# Side-chain swaps in a nanobody against a tRNA methyltransferase

The surface covered by this nanobody lay mostly on helices of tRNA (guanine-N(7)-)-methyltransferase from Mesoplasma florum. It mixed exposed hydrophobic side chains with lysines and glutamates, and extended onto nearby loops and strands.

Target sequence: MRLRNKPWVKEYLEKNDKYLISWDKETKINLSDLFNNKKQPVHLEIGCGKGNFITNHALKESDINFIGMEKEETVVGVALKKTLAEFEQRNKEVTNLKYFNDFAEDLSDIFAPSSIDKIYLNFSDPWPKARHSKKRLTYRTFLDIYANIIKSHGILEFKTDNDGLFAFSLEEIAENKNWELIYQTTDLYSDIEALKNNIPTEYETKFHTAGKNINKLIIKKTF

Starting nanobody: QVQLQESGGGLVQPGGSLRLSCAASGSILDFNNMGWYRQDPGKGRELVALIMFNGVANYAGSVKGRFTISRDNAKNTVYLEMSSLKPEDTAVYYCNAVLSSNWPNPKEFWGQGTQVTVSS

Folding the sequences together gives this model.
């Protein structure tokens, strides 16, 4: 999703920089420095959008540390504003969520090996033309990168409304020895047991309400 | 600390109706999906209705069209409206909240249960 420029965003992020992760583009981030509760698991959402999903997770799961990664500065500003408003409304301080307004093609440049407990991919760009398959966030090179930064037996969850991207992702996973497929569905909202643990994105709710099936898979790092 | 307390169970004739209530402590409904389960003696619990924290409801096929789950955030209460009750609906009904989605060890809470008996 593309947002228009919002001139307030730059100042807002500067005022609230304690909720942002700084990266010098040279050294890996020390995750133990990011959160007061250093012993909590760290979950990463790649492409967190406007922050609805990761904010709800952080509100619900105070014993987990969350990182929302988003390359678009305007989108990060909107996401942070939402996070702060939702926590303030509930008289809670934000202690377990930070945003990362940056990106690298190789996330191993940012994160140490085996440092992330769980990864979320929600509604990433499908890149429908075959010549663009390498840009899909479930393409094999990305799956290898995720396997490097995630802990042994760590979990990656993937949701998409795009049936073609889902089929592609299943094929890429089947060819990858670092990942084991432990759950899949082409209609999440027909699986009541899976739904009890589901935190929806705003995008997901919109598409489901309009009658679109939501695809989901869960993979586990083998070793 | 999370507490869930069911009420509204009882004896009803076939074709009758009951309304179950699940009173929750704290702000649990704001962030958590809530469910109603039922259990026959000697069997596992069956999830019959789910309401997500965003208000989206889902039902097991055996109760679809007869049961309605709803929530009232002001009263911090989840309801199960049961109509067209059948003897097969006889069970202990449990309210459930899922507090953490950490697979494979989610945190969840259960009420003590309320008995529903459908008999002539």
């Amino acid at each position: 999703m593309r947002l228009r420029n919002k001139p307030w965003v730059k100042e807002y992020l500067e005022k609230n920089d304690k909720y942002l992760i700084s990266w010098d583009k040279e050294t890996k981030i020390n995750l133990s420095d990011l959160f007061n509760n250093k012993k909590q698991p760290v979950h990463l959402e790649i492409g967190c959008g406007k922050g609805n999903f990761i904010t709800n997770h952080a509100l619900k799961e105070s014993d987990i540390n969350f990182i929302g990664m988003e390359k678009e500065e305007t989108v990060v500003g909107v996401a942070l504003k939402k996070t702060l408003a939702e926590f303030e409304q509930r008289n809670k301080e934000v202690t377990n969520l930070k945003y990362f307004n940056d990106f690298a093609e190789d996330l191993s440049d940012i994160f140490a090996p085996s440092s992330i407990d769980k990864i979320y991919l929600n509604f990433s760009d499908p890149w429908p033309k075959a010549r663009h398959s390498k840009k899909r966030l479930t393409y094999r090179t990305f799956l290898d990168i995720y396997a490097n930064i995630i802990k042994s037996h760590g979990i990656l969850e993937f949701k998409t409304d795009n049936d073609g991207l889902f089929a592609f992702s299943l094929e890429e996973i089947a060819e990858n020895k670092n990942w084991e497929l432990i759950y899949q569905t082409t209609d999440l909202y027909s699986d009541i047991e899976a739904l009890k643990n589901n935190i929806p994105t705003e995008y997901e709710t919109k598409f489901h309400t309009a009658g679109k099936n939501i695809n989901k898979l869960i993979i586990k790092k083998t070793f | 600390q999370v507490q869930l307390q069911e009420s509204g169970g009882g004896l009803v004739q076939p074709g009758g109706s009951l309304r179950l209530s699940c009173a929750a402590s704290g702000s649990i409904l704001d962030f958590n999906n809530m469910g109603w389960y039922r259990q026959d003696p000697g069997k596992g619990r069956e999830l019959v209705a789910l309401i997500m924290f965003n208000g989206v409801a889902n039902y097991a096929g055996s109760v679809k069209g007869r049961f309605t789950i709803s929530r009232d955030n002001a009263k911090n209460t989840v309801y199960l409206e049961m109509s067209s009750l059948k003897p097969e609906d006889t069970a202990v009904y449990y309210c459930n909240a899922v507090l953490s989605s950490n697979w494979p060890n989610p945190k969840e809470f259960w009420g003590q249960g309320t008995q529903v008996t459908v008999s002539s």

All structures and effects on binding described here were predicted by computer, and none was measured at the bench. Residues are numbered sequentially along each chain, without an antibody numbering scheme.

At the start, the binder's CDR2 covered target residues Y189, I192, L195, I199 and P200. CDR1 lay against the target's L59, K60 and R90, while CDR3 reached its E61, I182 and K196. Each trial made one or two swaps in the parent sequence, meaning the best design so far.

## Trial 1: L50E and F53L

Swapping in L50E and F53L, both in CDR2, made the modelled interaction much weaker. Binder L50 had rested on target I192, L195 and K196, and binder F53 on target N56, I199 and P200. The variant could not be placed reliably, so its contacts were unknown. Burying a charge on a hydrophobic patch was a plausible cost, although the lost ring may also have mattered. Neither swap was kept.

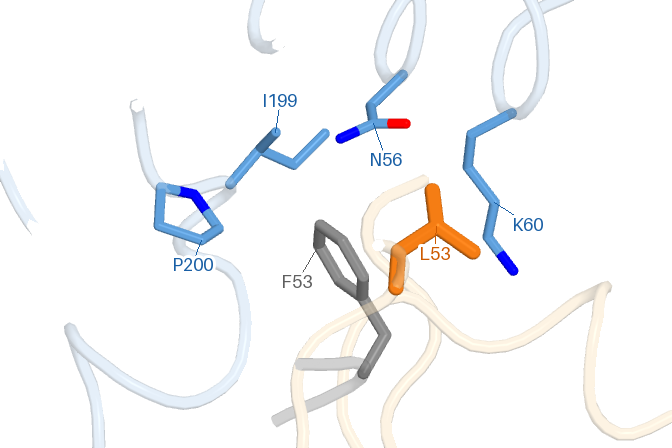
F53L near target N56, K60, I199 and P200, with the old side chain gray, the new one orange and target residues blue. These views use one predicted model apiece and draw its polar contacts as dashes; the text follows the consensus of the predictions, so the two can differ.

## Trial 2: N58F

With N58F in CDR2, the modelled interaction became far weaker, and the parent sequence stood. The asparagine had hydrogen-bonded to the backbone of target Y189 while touching I192 and L195. Phenylalanine lay against all three but had no polar group for that bond, and binder S100 also lost its hydrogen bond to target E61. Hydrophobic contact apparently could not replace these polar links.

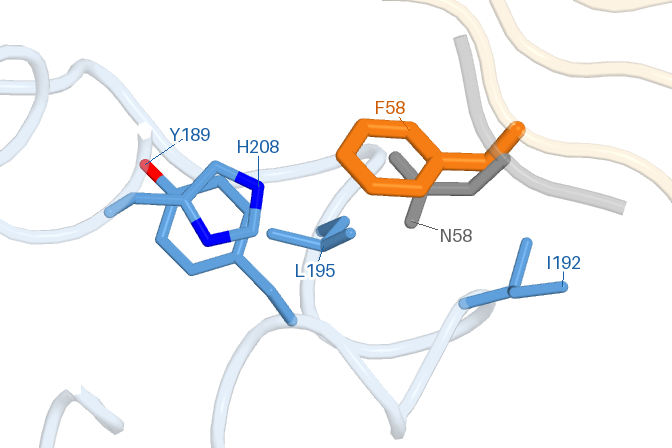
N58F beside target Y189, I192, L195 and H208.

## Trial 3: L50I and N54L

The CDR2 pair L50I and N54L greatly weakened the modelled interaction and was discarded. Isoleucine kept the same target neighbours as the leucine it replaced. Binder L54 touched target P200 but could not make the asparagine's hydrogen bond to T205. That loss was a likely contributor, though the altered branching at position 50 could not be excluded.

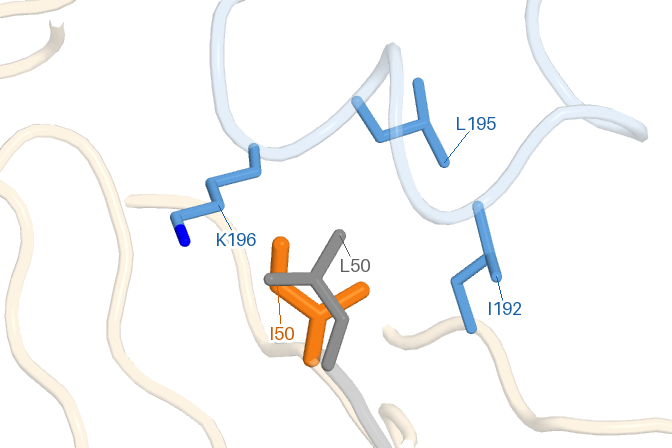
L50I against target I192, L195 and K196.

## Trial 4: L99P

After L99P in CDR3, the modelled interaction was weaker, so leucine stayed. It had only grazed target K60 and E61, and proline still grazed K60, but neighbouring binder S100 lost its hydrogen bond to target E61. Proline restricts the backbone, so it may have acted through the shape of the loop.

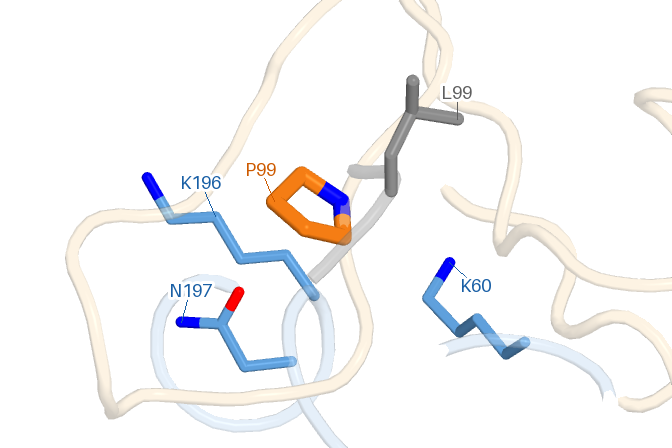
L99P with target K60, K196 and N197.

## Trial 5: N58W

N58W in CDR2 gave a weaker modelled interaction and was dropped. Tryptophan preserved contact with target I192 and L195, but the bond to the Y189 backbone disappeared, as did the one from binder S100 to target E61. Since tryptophan cost less than the smaller phenylalanine, lost hydrogen bonding seemed a better explanation than bulk alone.

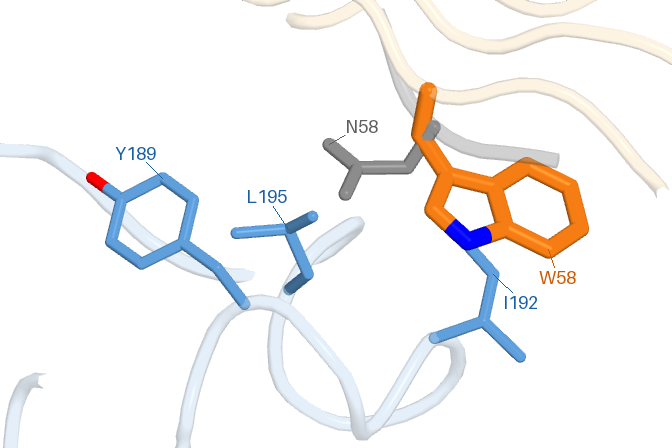
N58W beside target Y189, I192 and L195.

## Trial 6: L50D and V98D

Combining L50D in CDR2 with V98D in CDR3 left the modelled interaction much weaker and the parent sequence unchanged. Both original side chains had touched target K196, and the valine's backbone had bonded to target K60. No trustworthy arrangement emerged for the variant. Acids can look attractive near lysines, but stripping water from them at these hydrophobic positions probably cost too much.

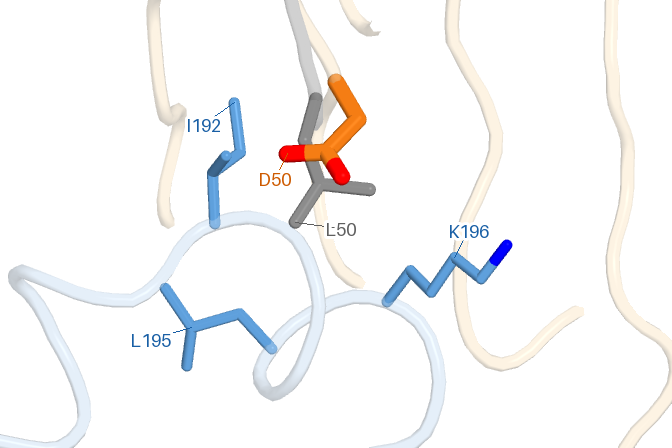
L50D, laid onto the parent's pose, with target I192, L195 and K196.

## Trial 7: N32D

The CDR1 swap N32D sharply weakened the modelled interaction and was not kept. Where asparagine had scarcely reached target K60, aspartate formed a salt bridge with it and touched I199. However, adjacent binder F31 lost its packing against target L59, K60 and R90. The new charge pair seemed to come at the expense of the loop's existing fit.

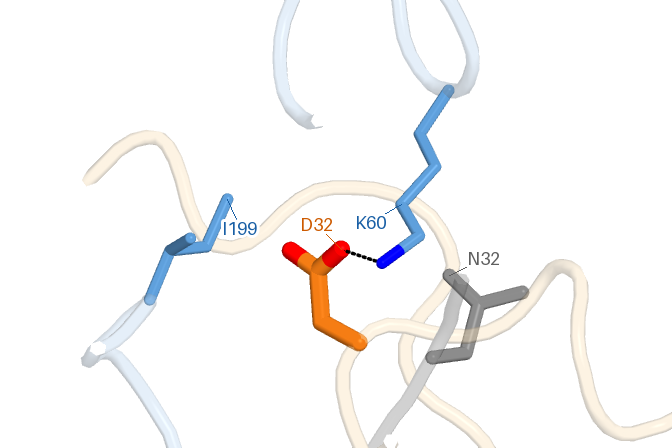
N32D with target K60 and I199.

## Trial 8: F31Y and L99I

With F31Y in CDR1 and L99I in CDR3, the modelled interaction was essentially unchanged. Tyrosine retained the ring's contacts with target L59, K60 and R90 and added K92, while isoleucine, like leucine, only brushed target K60 and E61. These conservative swaps brought no clear benefit, so the parent sequence was retained.

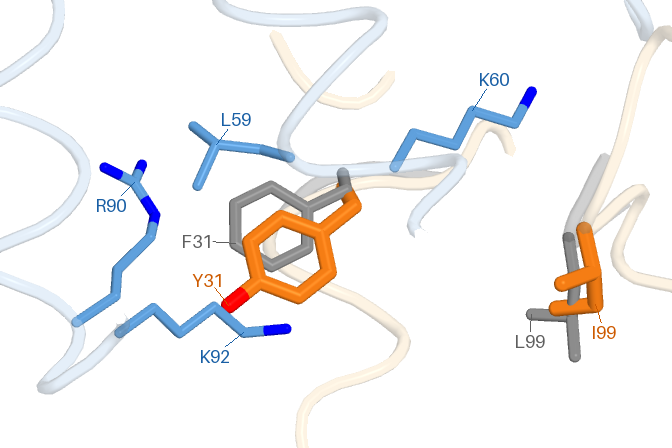
F31Y and L99I with target L59, K60, R90 and K92.

## Trial 9: N54Q

Lengthening a CDR2 side chain through N54Q made the modelled interaction weaker. Glutamine lay against target P200 and gave up the hydrogen bond to T205, just as leucine had. Both asparagine and glutamine carry an amide, which suggested that its exact reach mattered. Asparagine stayed.

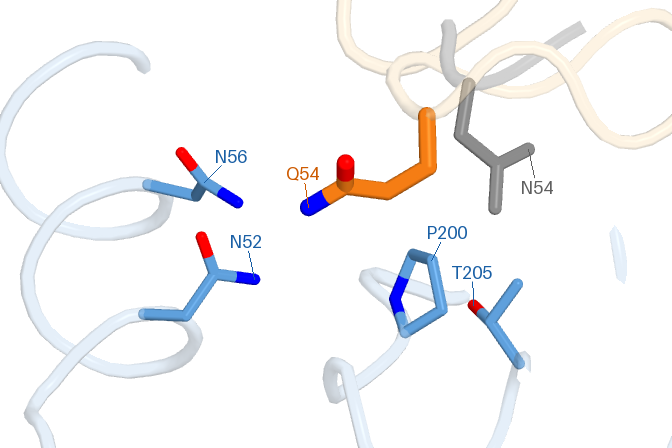
N54Q among target N52, N56, P200 and T205.

## Trial 10: F53W

Enlarging a CDR2 ring through F53W made the modelled interaction stronger, and this variant became the parent sequence. Tryptophan met the same target residues, N56, I199 and P200, and its broader face may have covered them more fully.

Other contacts adjusted too. Binder N32 and the backbone of F31 gained hydrogen bonds to target K60, while binder Y37 and S100 lost theirs to target K196 and E61, respectively. Those two bonds therefore appeared dispensable in this setting.

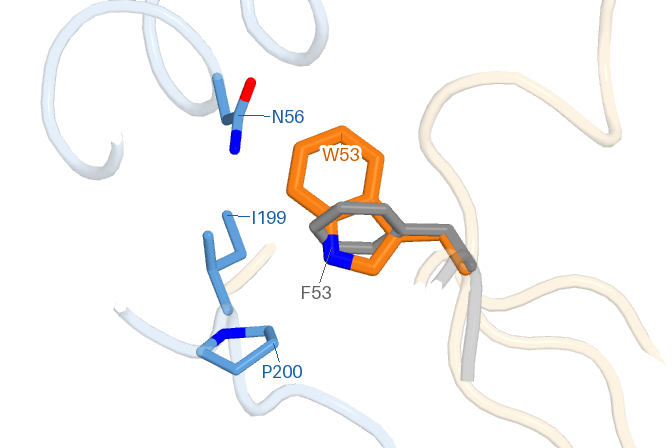
F53W against target N56, I199 and P200.

## Trial 11: M52Y and W53V

When M52Y and W53V entered CDR2, the modelled interaction grew much weaker, and neither was carried forward. Methionine had touched target Y189 and L195, whereas tyrosine bonded to the L195 backbone and met N198 and P200. Valine hardly reached the target, and the binder shifted. Removing the large ring from target I199 and P200 plausibly hurt, but the two swaps were not tested separately.

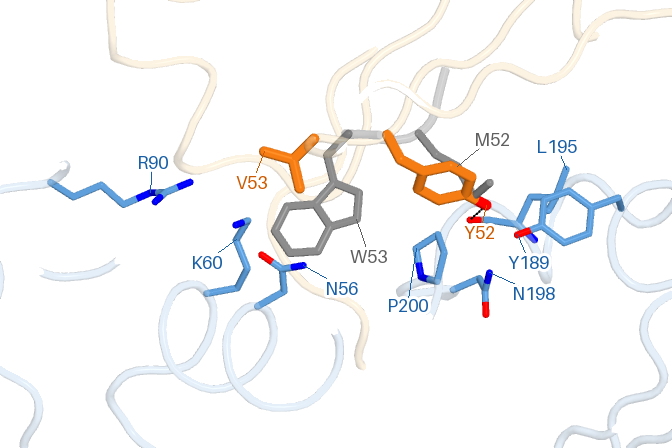
M52Y and W53V with target N56, K60, R90, Y189, L195, N198 and P200.

## Trial 12: F31Y and L99R

F31Y in CDR1 together with L99R in CDR3 produced a far weaker modelled interaction, so both were dropped. Tyrosine kept the contacts with target L59 and K60 but lost R90. Arginine settled against target E61, while binder N32 and the V98 backbone lost their bonds to target K60. The earlier tolerance of F31Y pointed toward arginine as the cause, though that trial had used a different parent sequence.

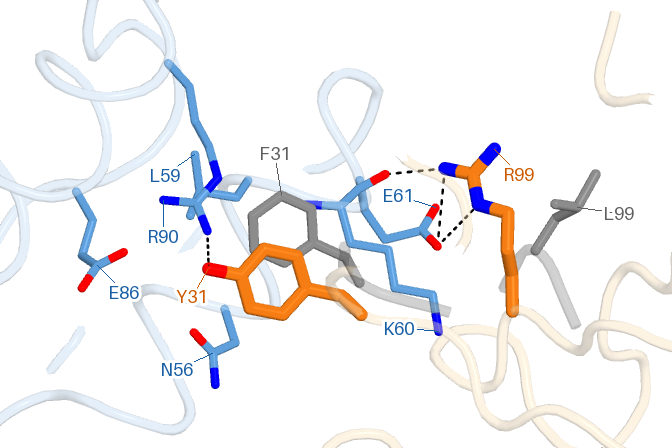
F31Y and L99R with target N56, L59, K60, E61, E86 and R90.

## Trial 13: W103I

W103I in CDR3 weakened the modelled interaction by a wide margin, and tryptophan was retained. Its ring had spanned I182, Y183 and I218 on the target's strands, whereas isoleucine touched target N197 instead. The binder moved, and its F31 lost packing against target L59, K60 and R90. The tryptophan thus appeared to be an anchor that helped position the other loops.

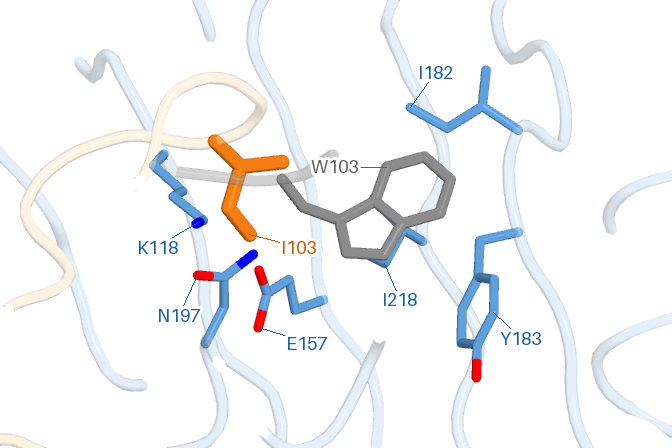
W103I with target K118, E157, I182, Y183, N197 and I218.

## Trial 14: N32Y and N102Q

Following N32Y in CDR1 and N102Q in CDR3, the modelled interaction was much weaker, and the parent sequence stood. Tyrosine forfeited the hydrogen bond to target K60. Position 102 traded a backbone bond to target N197 for bonds to E61 and K118 and contact with H43 and I64. Binder S101 also lost its bond to target N197, and binder W103 left target Y183. These losses may have outweighed the new contacts.

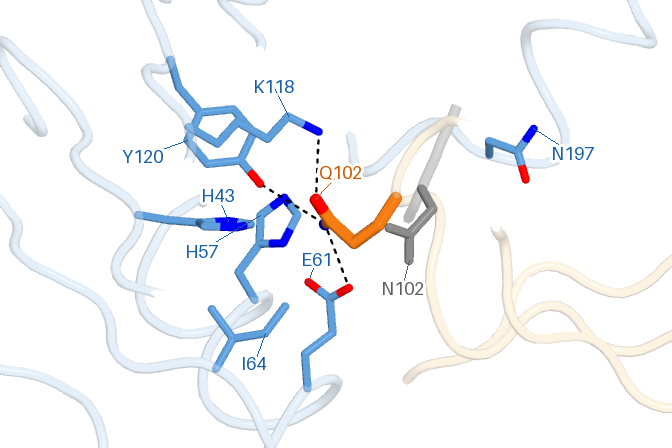
N102Q among target H43, H57, E61, I64, K118, Y120 and N197.

## Trial 15: F31L and Y59W

Pairing F31L in CDR1 with Y59W in CDR2 strengthened the modelled interaction, and both joined the parent sequence. Leucine kept the backbone bond to target K60, and its side chain lay on N56 and L59, where the ring had covered L59, K60 and R90. Salt bridges appeared from binder D30 to target R90 and from binder K107 to target D63.

The smaller leucine may have opened access to R90. Position 59 only skimmed target I192 before and after, so the contacts revealed no role for it, and neither swap could be credited alone.

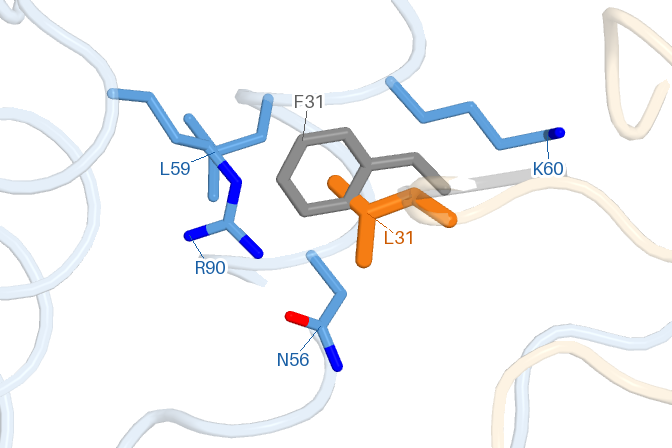
F31L beside target N56, L59, K60 and R90.

## The resulting design: F31L, F53W and Y59W

The best design carried F31L, F53W and Y59W. Its modelled interaction was much stronger than that of the starting nanobody, and its interface was predicted with confidence.

Final nanobody: QVQLQESGGGLVQPGGSLRLSCAASGSILDLNNMGWYRQDPGKGRELVALIMWNGVANWAGSVKGRFTISRDNAKNTVYLEMSSLKPEDTAVYYCNAVLSSNWPNPKEFWGQGTQVTVSS

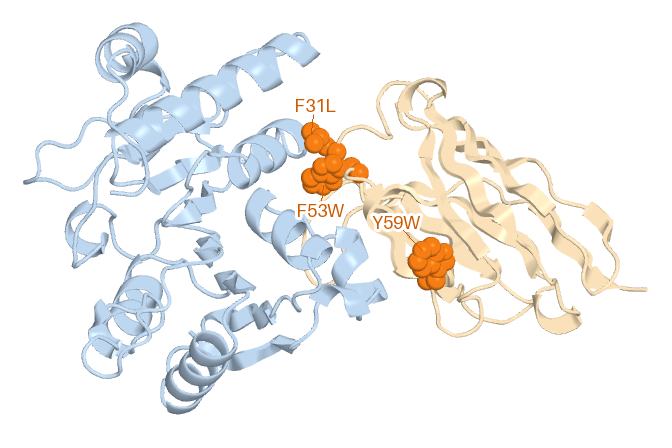
The whole final complex, with the target pale blue, the binder pale orange and the side chains from F31L, F53W and Y59W as orange spheres.

## What this target wants from a binder

The predictions favored large aromatic side chains at two binder positions: W53 over target N56, I199 and P200, and W103 over target I182, Y183 and I218. Hydrophobic binder residues L47, L50 and M52 lined the target stretch from Y189 to P200. Alongside them, short amides were preferred at binder positions 54 and 58, bonding to target T205 and the Y189 backbone.

In the best model, binder L31, N32 and V98 held target K60 through hydrogen bonds, with leucine at 31 favored in combination with W59. Binder N33, S101 and N102 bonded along target L195 to N198. Binder D30, K107 and E108 paired with the opposite charges of target R90, D63 and K196.

The predictions disfavored aromatic rings at binder position 58, leucine or glutamine at 54, proline at 99 and replacement of N32. Variants with acids at 50 or 98, arginine at 99, or smaller aliphatic side chains at 53 or 103 also fared poorly, though most of those swaps came in pairs. New salt bridges and hydrogen bonds did not rescue variants in which the aromatic anchors lost their packing.